The target was an acyl carrier protein from unclassified Nitrospirota.

Target sequence: MAVRRTAVHRPQQSAVASQVMEALGDYLNKDQRKLGATLSLREDLGLDSLAIIELLYRIEEAFDLSIPDEDLEKLQTVGDVIVYIEHTLGPKTSPAAAKLTKAKKRK

Starting nanobody, numbered sequentially: QVQLVESGGGLVQAGDSLRLSCAASGRTSSIRAMGWFRQAPGKERERVASIILFSGYTDYADSVKGRFTISRDNAKRTLYLQMNTLKPEDTAVYYCAALTRSRAWYWGQGTQVTVSS

Folding the sequences together gives this model.
Amino acid sequence: MAVRRTAVHRPQQSAVASQVMEALGDYLNKDQRKLGATLSLREDLGLDSLAIIELLYRIEEAFDLSIPDEDLEKLQTVGDVIVYIEHTLGPKTSPAAAKLTKAKKRK
Amino acid sequence: QVQLVESGGGLVQAGDSLRLSCAASGRTSSIRAMGWFRQAPGKERERVASIILFSGYTDYADSVKGRFTISRDNAKRTLYLQMNTLKPEDTAVYYCAALTRSRAWYWGQGTQVTVSS
């Protein structure tokens, strides 16, 4: 009952989305509840390229992942970042992700 | 870590051009972005131009668009700022800056640019 949290849970917002919004709010010194996935990092949030890259590196640290340079330039909206991280982390049962992890450790 | 050394500043007349250089040394392979900033007396430091090294994306402050060009010579690890059509309001100390993947910022000592009318 109490926590029919899953029943009342907001399906449009994942744990990754919440963490990204928190990191973005901290970086911008803004209330994360005023941020949304459709906002452009450059056009809507007013970030220049230096600020965008610094933000994305903060996100790398927060999620303990590495974003290749070619993928960084594709991330134009808050939603792009969220989807990228979910895709990178979510398939924990993914065979490709498992192989990648083993290859790193074998080295 | 990373050391940055600016050069090329000086005293010029309105309408003149100057080219600033910033030589980077040390662990420069960790640098992911670089930029030029400036600070006039009594004003806050502002970004003039920046470049993302892996994509080549550049940004400029509105006040310098069309007049200033940021570029780099990757082989020599040197960042440049070509400043054309200089105006008295461009007078400031210009700083080179670098941002690494670990979000560490490095700054040069600054070079004075003075534009007289």
């Amino acid at each position: 009952m109490a926590v029919r949290r899953t029943a009342v849970h907001r399906p449009q917002q994942s744990a990754v989305a919440s963490q990204v919004m928190e990191a973005l709010g901290d970086y911008l010194n803004k209330d994360q509840r005023k941020l949304g996935a459709t906002l452009s990092l450059r056009e809507d949030l007013g970030l220049d390229s230096l600020a965008i890259i610094e933000l994305l590196y903060r996100i790398e640290e927060a999620f303990d992942l590495s974003i290749p340079d070619e993928d960084l330039e594709k991330l134009q909206t808050v939603g792009d970042v969220i989807v990228y991280i979910e895709h990178t982390l979510g398939p924990k049962t993914s065979p490709a992700a498992a192989k990648l992890t083993k290859a790193k450790k074998r080295k | 870590q990373v050391q940055l050394v600016e050069s090329g500043g000086g005293l010029v007349q309105a309408g003149d051009s100057l080219r600033l250089s910033c030589a980077a040394s040390g662990r420069t392979s960790s640098i992911r972005a670089m930029g030029w900033f400036r600070q006039a007396p009594g004003k806050e430091r502002e970004r003039v131009a920046s470049i993302i090294l892996f994509s080549g994306y550049t940004d400029y402050a509105d006040s310098v668009k069309g007049r200033f060009t940021i570029s780099r010579d990757n082989a020599k690890r040197t960042l440049y700022l070509q400043m054309n059509t200089l105006k008295p309001e461009d007078t400031a100390v210009y700083y080179c800056a670098a941002l690494t993947r670990s979000r560490a910022w490095y700054w040069g000592q600054g070079t004075q640019v003075t534009v007289s009318s």

All structures and binding effects described here were predicted computationally, not measured.

The first mutant combined Phe54Arg, Tyr57Asn and Asp59Arg in CDR2. Phe54 had contacted target Ile53, Asp69 and Leu72, Tyr57 had grazed target Ser49, and Asp59 had bonded to target Arg42 and Ser49. Predicted affinity fell sharply, with no reliable pose. Reversing the charge facing target Arg42 probably contributed.

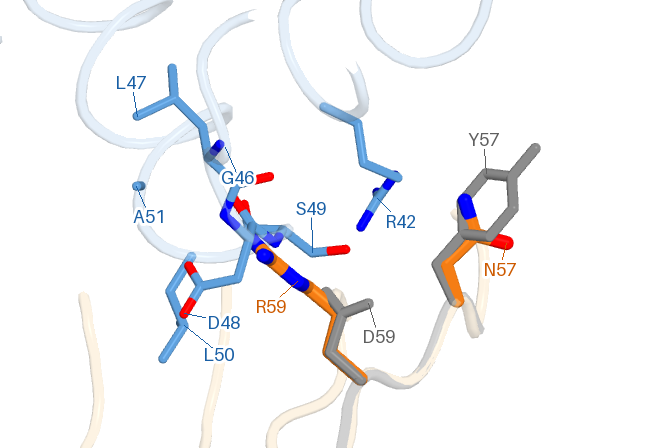
Asp59Arg and Tyr57Asn overlaid on the earlier pose near target Arg42 and Ser49, with old side chains gray, new ones orange and target residues blue. Each close-up shows one of several predicted models, with close polar atoms joined by dashes; the text counts only contacts that most of the models share.

Phe54Tyr and Asp59Ile were next joined by Leu99Arg, at a CDR3 residue touching target Glu54. Computed binding went far down, and the complex was uncertain. Isoleucine could not reproduce the salt bridge or side-chain hydrogen bonds of Asp59, a plausible cause.

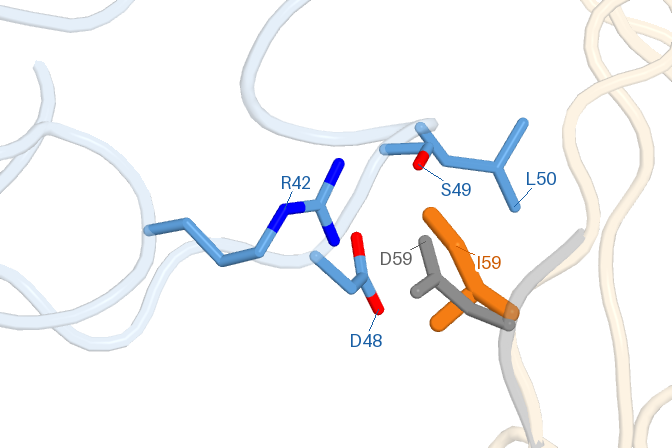
Asp59Ile overlaid on the earlier pose, beside target Arg42, Asp48 and Ser49.

Ser55Arg and Tyr57Phe altered marginal contacts, whereas the accompanying Arg101Gln replaced a residue salt-bridged to target Glu60 and Asp69. The set was predicted to impair binding severely. No pose was trustworthy, perhaps because neutral glutamine could not pair with those charges.

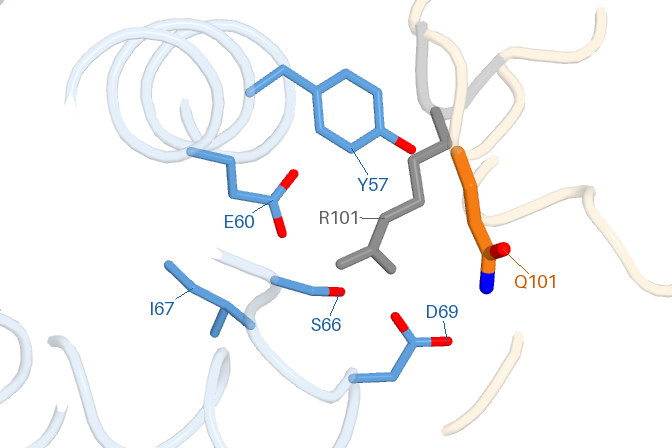
Arg101Gln near target Tyr57, Glu60 and Asp69.

Another mutant carried Arg32Lys, Ile52Arg and Ser55Glu. Arg32 in CDR1 had rested against target Tyr57, Ile52 against target Ser49 and Ile53, and Ser55 near target Glu73. The combination was computed to be highly unfavorable and left the placement unresolved. Charging a nonpolar contact and bringing two glutamates together were both possible costs.

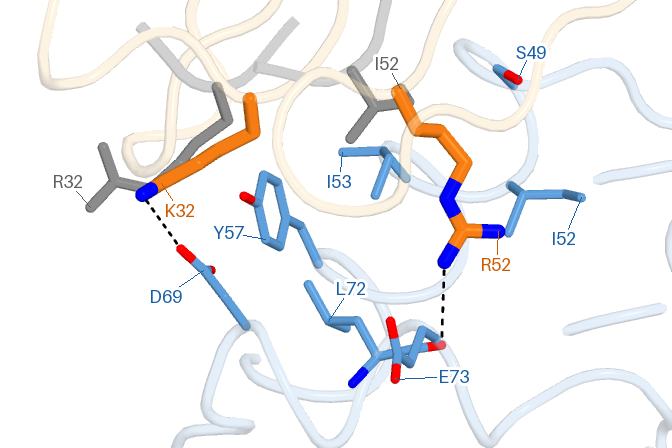
Ile52Arg and Arg32Lys with target Ser49, Ile53 and Tyr57.

Ser50Asn, beside target Leu50, was tested with Phe54Ile and Arg101Asn, at the aromatic contact and salt bridges already described. Predicted affinity fell. Asn50 gained a hydrogen bond to target Ser49, but Ile54 retained only target Asp69 and Asn101 lost both bridges, losses that apparently outweighed the gain.

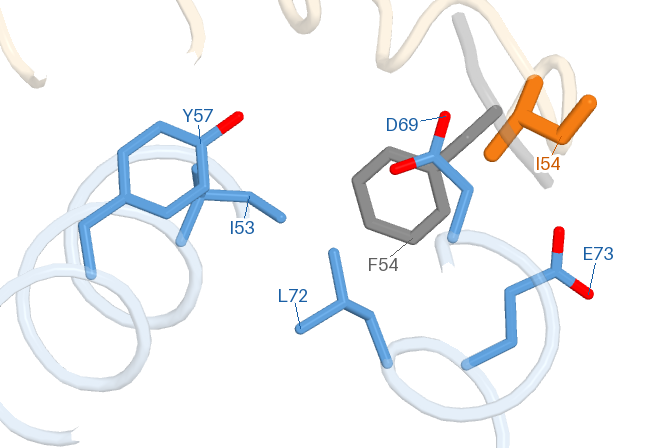
Phe54Ile among target Ile53, Asp69 and Leu72.

Arg32Tyr and Thr100His changed two neighbors of target Tyr57, while Phe54Asp changed a neighbor of target Asp69. Together they were expected to hurt binding greatly. No dependable complex emerged, possibly because the binder lost a positive charge and gained a negative one beside an acidic surface.

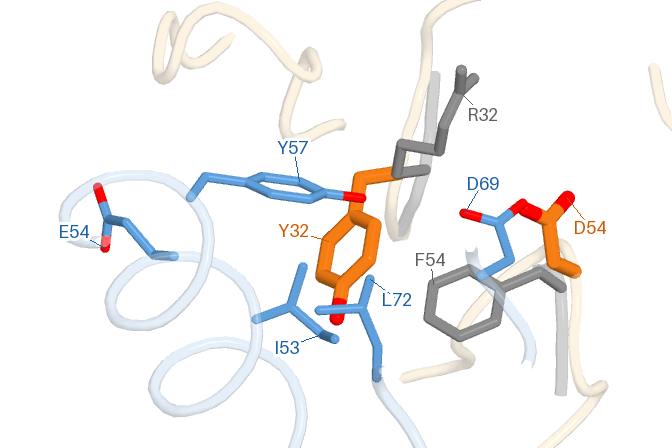
Arg32Tyr and Phe54Asp overlaid on the earlier pose near target Tyr57 and Asp69.

Arg103Lys and Trp105Tyr both lay in CDR3. Arg103 had bridged to target Glu61 while lying against target Glu54, Tyr57 and Arg58; Trp105 had touched target Leu50 and hydrogen-bonded to target Glu54. Computed binding went up, and this mutant became the baseline. Lys103 kept the bridge without the close approach to Arg58, which may have eased repulsion. Tyr105 kept the packing but lost the hydrogen bond. Elsewhere, binder Arg32 and Ser50 gained hydrogen bonds to the target backbone, and Phe54 left target Ile53 and Leu72.

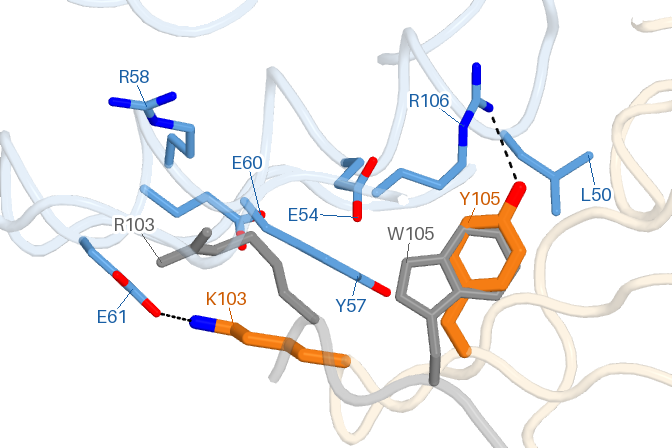
Arg103Lys and Trp105Tyr with target Leu50, Glu54, Arg58 and Glu61.

On this baseline, Phe54Arg replaced a ring now against target Asp69 and Glu70, and Lys103Ile replaced the partner of target Glu61. Predicted affinity dropped steeply, without a credible pose. Losing the salt bridge was a likely factor.

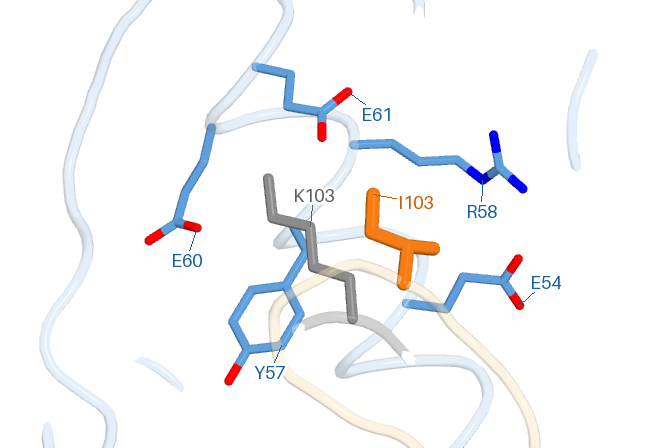
Lys103Ile near target Tyr57, Arg58 and Glu61.

Arg32Met, Ser50Thr and Phe54Lys followed. Arg32 now bonded to target Tyr57, Ile67 and Asp69, Ser50 bonded to target Ser49, and Phe54 faced the acidic pair. The replacements were computed to be strongly unfavorable, and the binder could not be placed reliably. Methionine presumably could not sustain the polar network of Arg32.

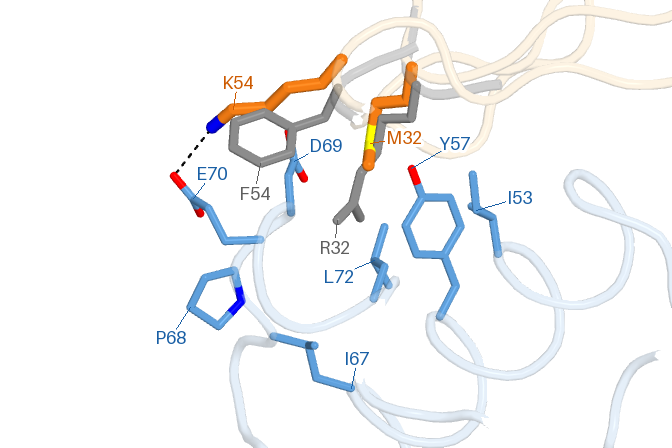
Arg32Met and Phe54Lys with target Tyr57, Ile67, Asp69 and Glu70.

Tyr57Arg, at a residue now resting on target Arg42, was paired with Ala98Ile, at one skimming target Leu50. Computed binding went down substantially. Binder Arg57 remained against target Arg42, suggesting repulsion, and Ile98 made no stable target contact.

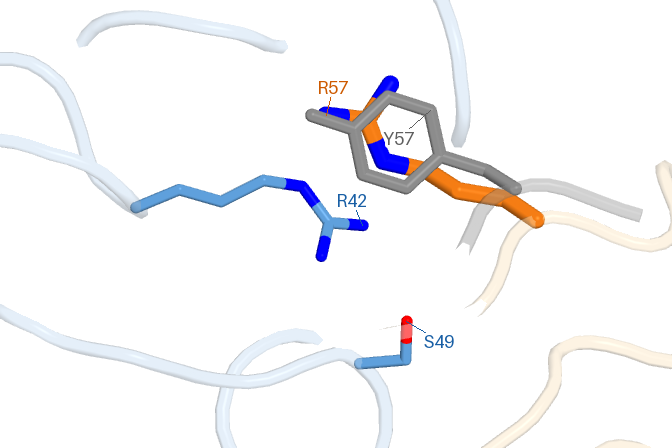
Tyr57Arg beside target Arg42 and Ser49.

Phe54Lys was then combined with Ala97Phe and Leu99Ile. Ala97 had brushed target Leu50, while Leu99 spanned target Leu50, Ile53, Glu54 and Tyr57. This was predicted to impair binding considerably. Phe97 reached target Leu50, but binder Ala33 lost it, Ile99 kept only target Leu50 and Tyr57, and Lys54 touched target Glu70 without a salt bridge. The nonpolar center probably fitted less well.

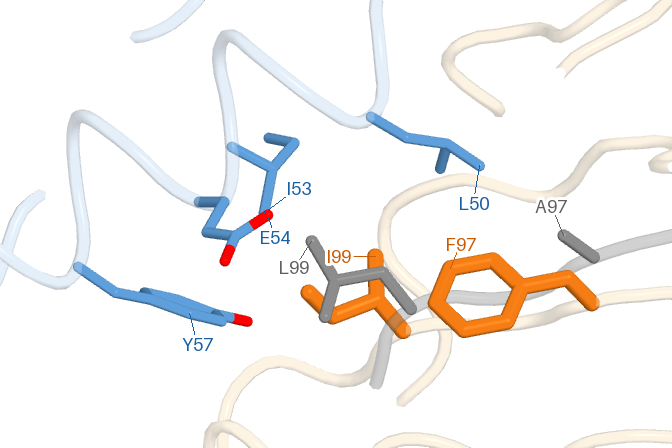
Leu99Ile and Ala97Phe against target Leu50, Ile53, Glu54 and Tyr57.

Ser50Met, Leu99Asp and Arg101Ala altered, respectively, the bonds to target Ser49, that central packing and a bridge to target Asp69. Predicted affinity fell heavily, and no convincing pose remained. An aspartate among nonpolar residues and beside target Glu54 seemed especially ill suited.

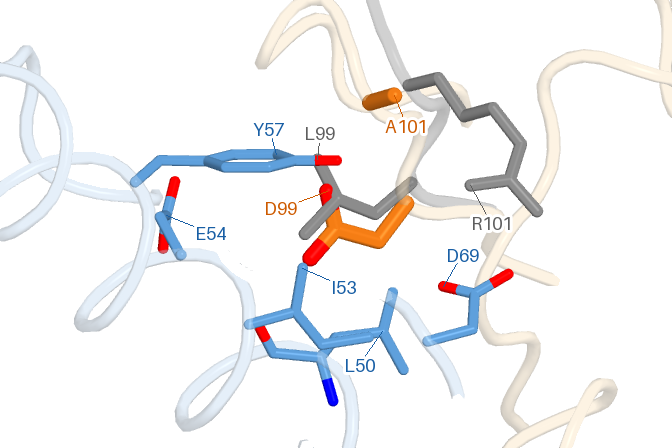
Leu99Asp and Arg101Ala overlaid on the earlier pose near target Ile53, Glu54 and Asp69.

Phe54Ser and Tyr57Ser removed the rings touching target Asp69, Glu70 and Arg42, while Ala104Glu changed a residue without lasting target contact. The mutant was predicted to improve binding and became the baseline. Ser54 still touched target Asp69, Ser57 hydrogen-bonded to target Arg42, and Glu104 stayed clear. The backbone of binder Ile51 also bonded to target Ser49, and Tyr105 to target Glu54. Small hydroxyl side chains may have let CDR2 settle against these polar residues.

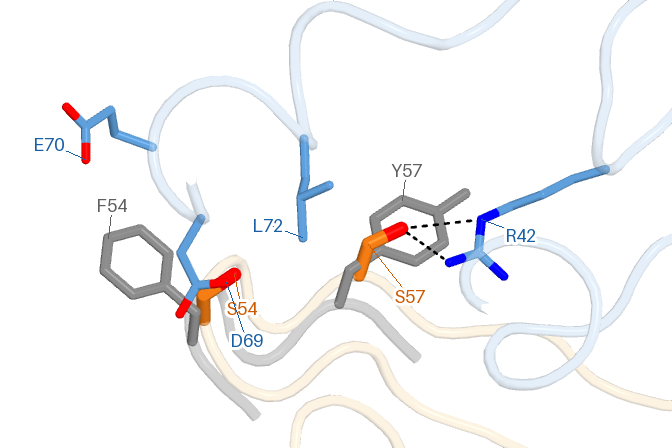
Phe54Ser and Tyr57Ser with target Arg42, Asp69 and Glu70.

Arg32Ile replaced a residue bonded to target Ile67 and Asp69, and Gly35Leu and Ala98Val enlarged two bordering target Leu50. Computed binding went down sharply, leaving the geometry uncertain. Lost polar bonds and crowding were both plausible explanations.

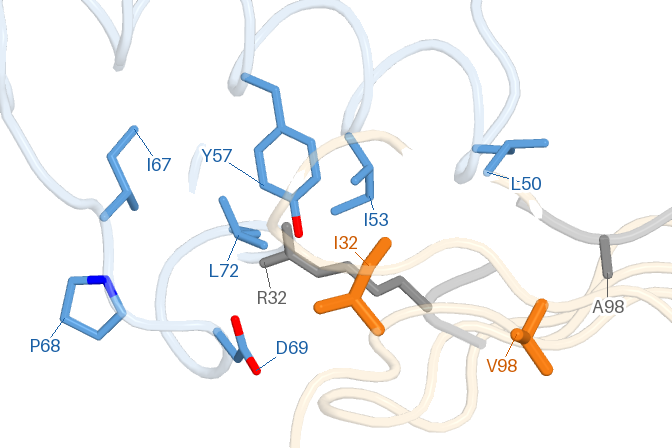
Arg32Ile and Ala98Val near target Leu50, Ile67 and Asp69.

Ile51Phe, Asp59Thr and Tyr105Thr affected the backbone bond to target Ser49, the bridge to target Arg42 and the contacts with target Leu50 and Glu54, in that order. They were expected to hurt binding badly and gave no reliable complex. The threonines probably supplied neither the charge nor the reach of their predecessors.

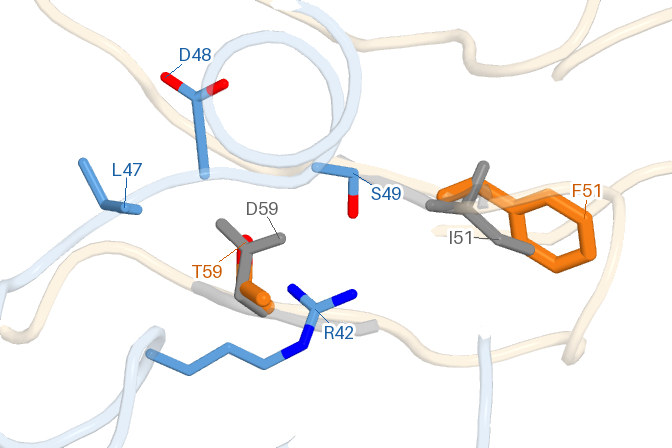
Asp59Thr and Ile51Phe overlaid on the earlier pose beside target Arg42 and Ser49.

Ile51Gln and Tyr105Pro revisited two of those sites, facing target Ser49 and Leu50. The pair was computed to be very unfavorable, with no settled pose. Proline removed the aromatic ring and may have distorted the base of CDR3.

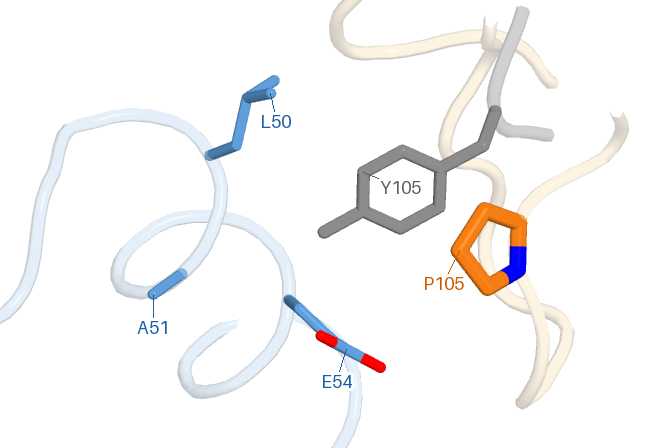
Tyr105Pro near target Leu50, Ala51 and Glu54.

Ser29Asp, Thr58Ala and Thr100Met were introduced together. Ser29 had no persistent target contact, Thr58 grazed target Arg42, and the Thr100 backbone bonded to target Tyr57. Predicted affinity rose, making this the baseline. The new residues touched the target lightly at most, and Met100 lost the backbone bond, so their own contacts did not explain the gain. An indirect shift may have, since binder Ser30 now bonded to target Tyr57 and Arg32 bridged to target Glu60.

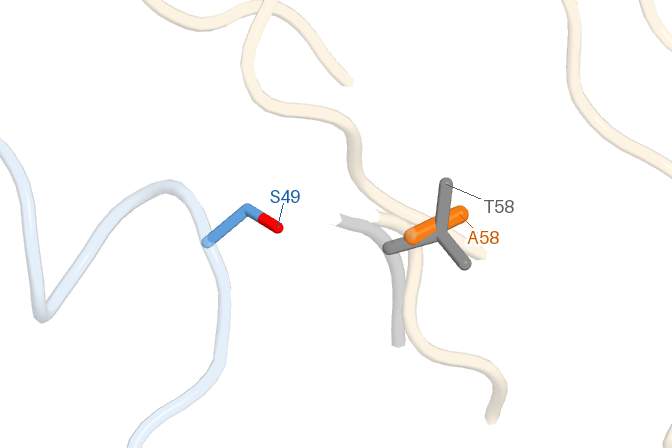
Thr58Ala near target Ser49, with the old binder overlaid on the new pose.

This mutant was the best overall, with a confidently modelled interface and predicted binding far above that of the start. It carried Ser29Asp, Phe54Ser, Tyr57Ser, Thr58Ala, Thr100Met, Arg103Lys, Ala104Glu and Trp105Tyr.

Final nanobody: QVQLVESGGGLVQAGDSLRLSCAASGRTDSIRAMGWFRQAPGKERERVASIILSSGSADYADSVKGRFTISRDNAKRTLYLQMNTLKPEDTAVYYCAALMRSKEYYWGQGTQVTVSS

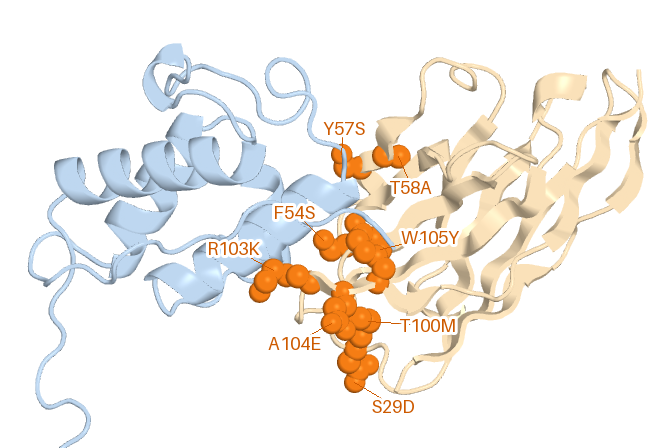
The final complex, with the target pale blue, the binder pale orange and side chains that differ from the start as orange spheres.

Because no replacement was tested alone, preferences at individual positions remained inferences. The predictions favored a nonpolar center, with binder Ala33, Phe37, Ile52, Leu99 and Tyr105 covering the helical surface around target Leu50 and Ile53. Around it they favored positive side chains at binder positions 32, 101 and 103, facing target Glu60, Glu61 and Asp69, with lysine at 103 in the best designs. On the other flank they favored Asp59 against target Arg42 and Ser49, framework Arg47 against target Asp48, and small polar residues at binder positions 50, 54 and 57. They disfavored mutants that removed the charges at 32, 59, 101 or 103, set a positive charge opposite target Arg42, charged the nonpolar center, or enlarged binder positions 35, 97 and 98 beside target Leu50.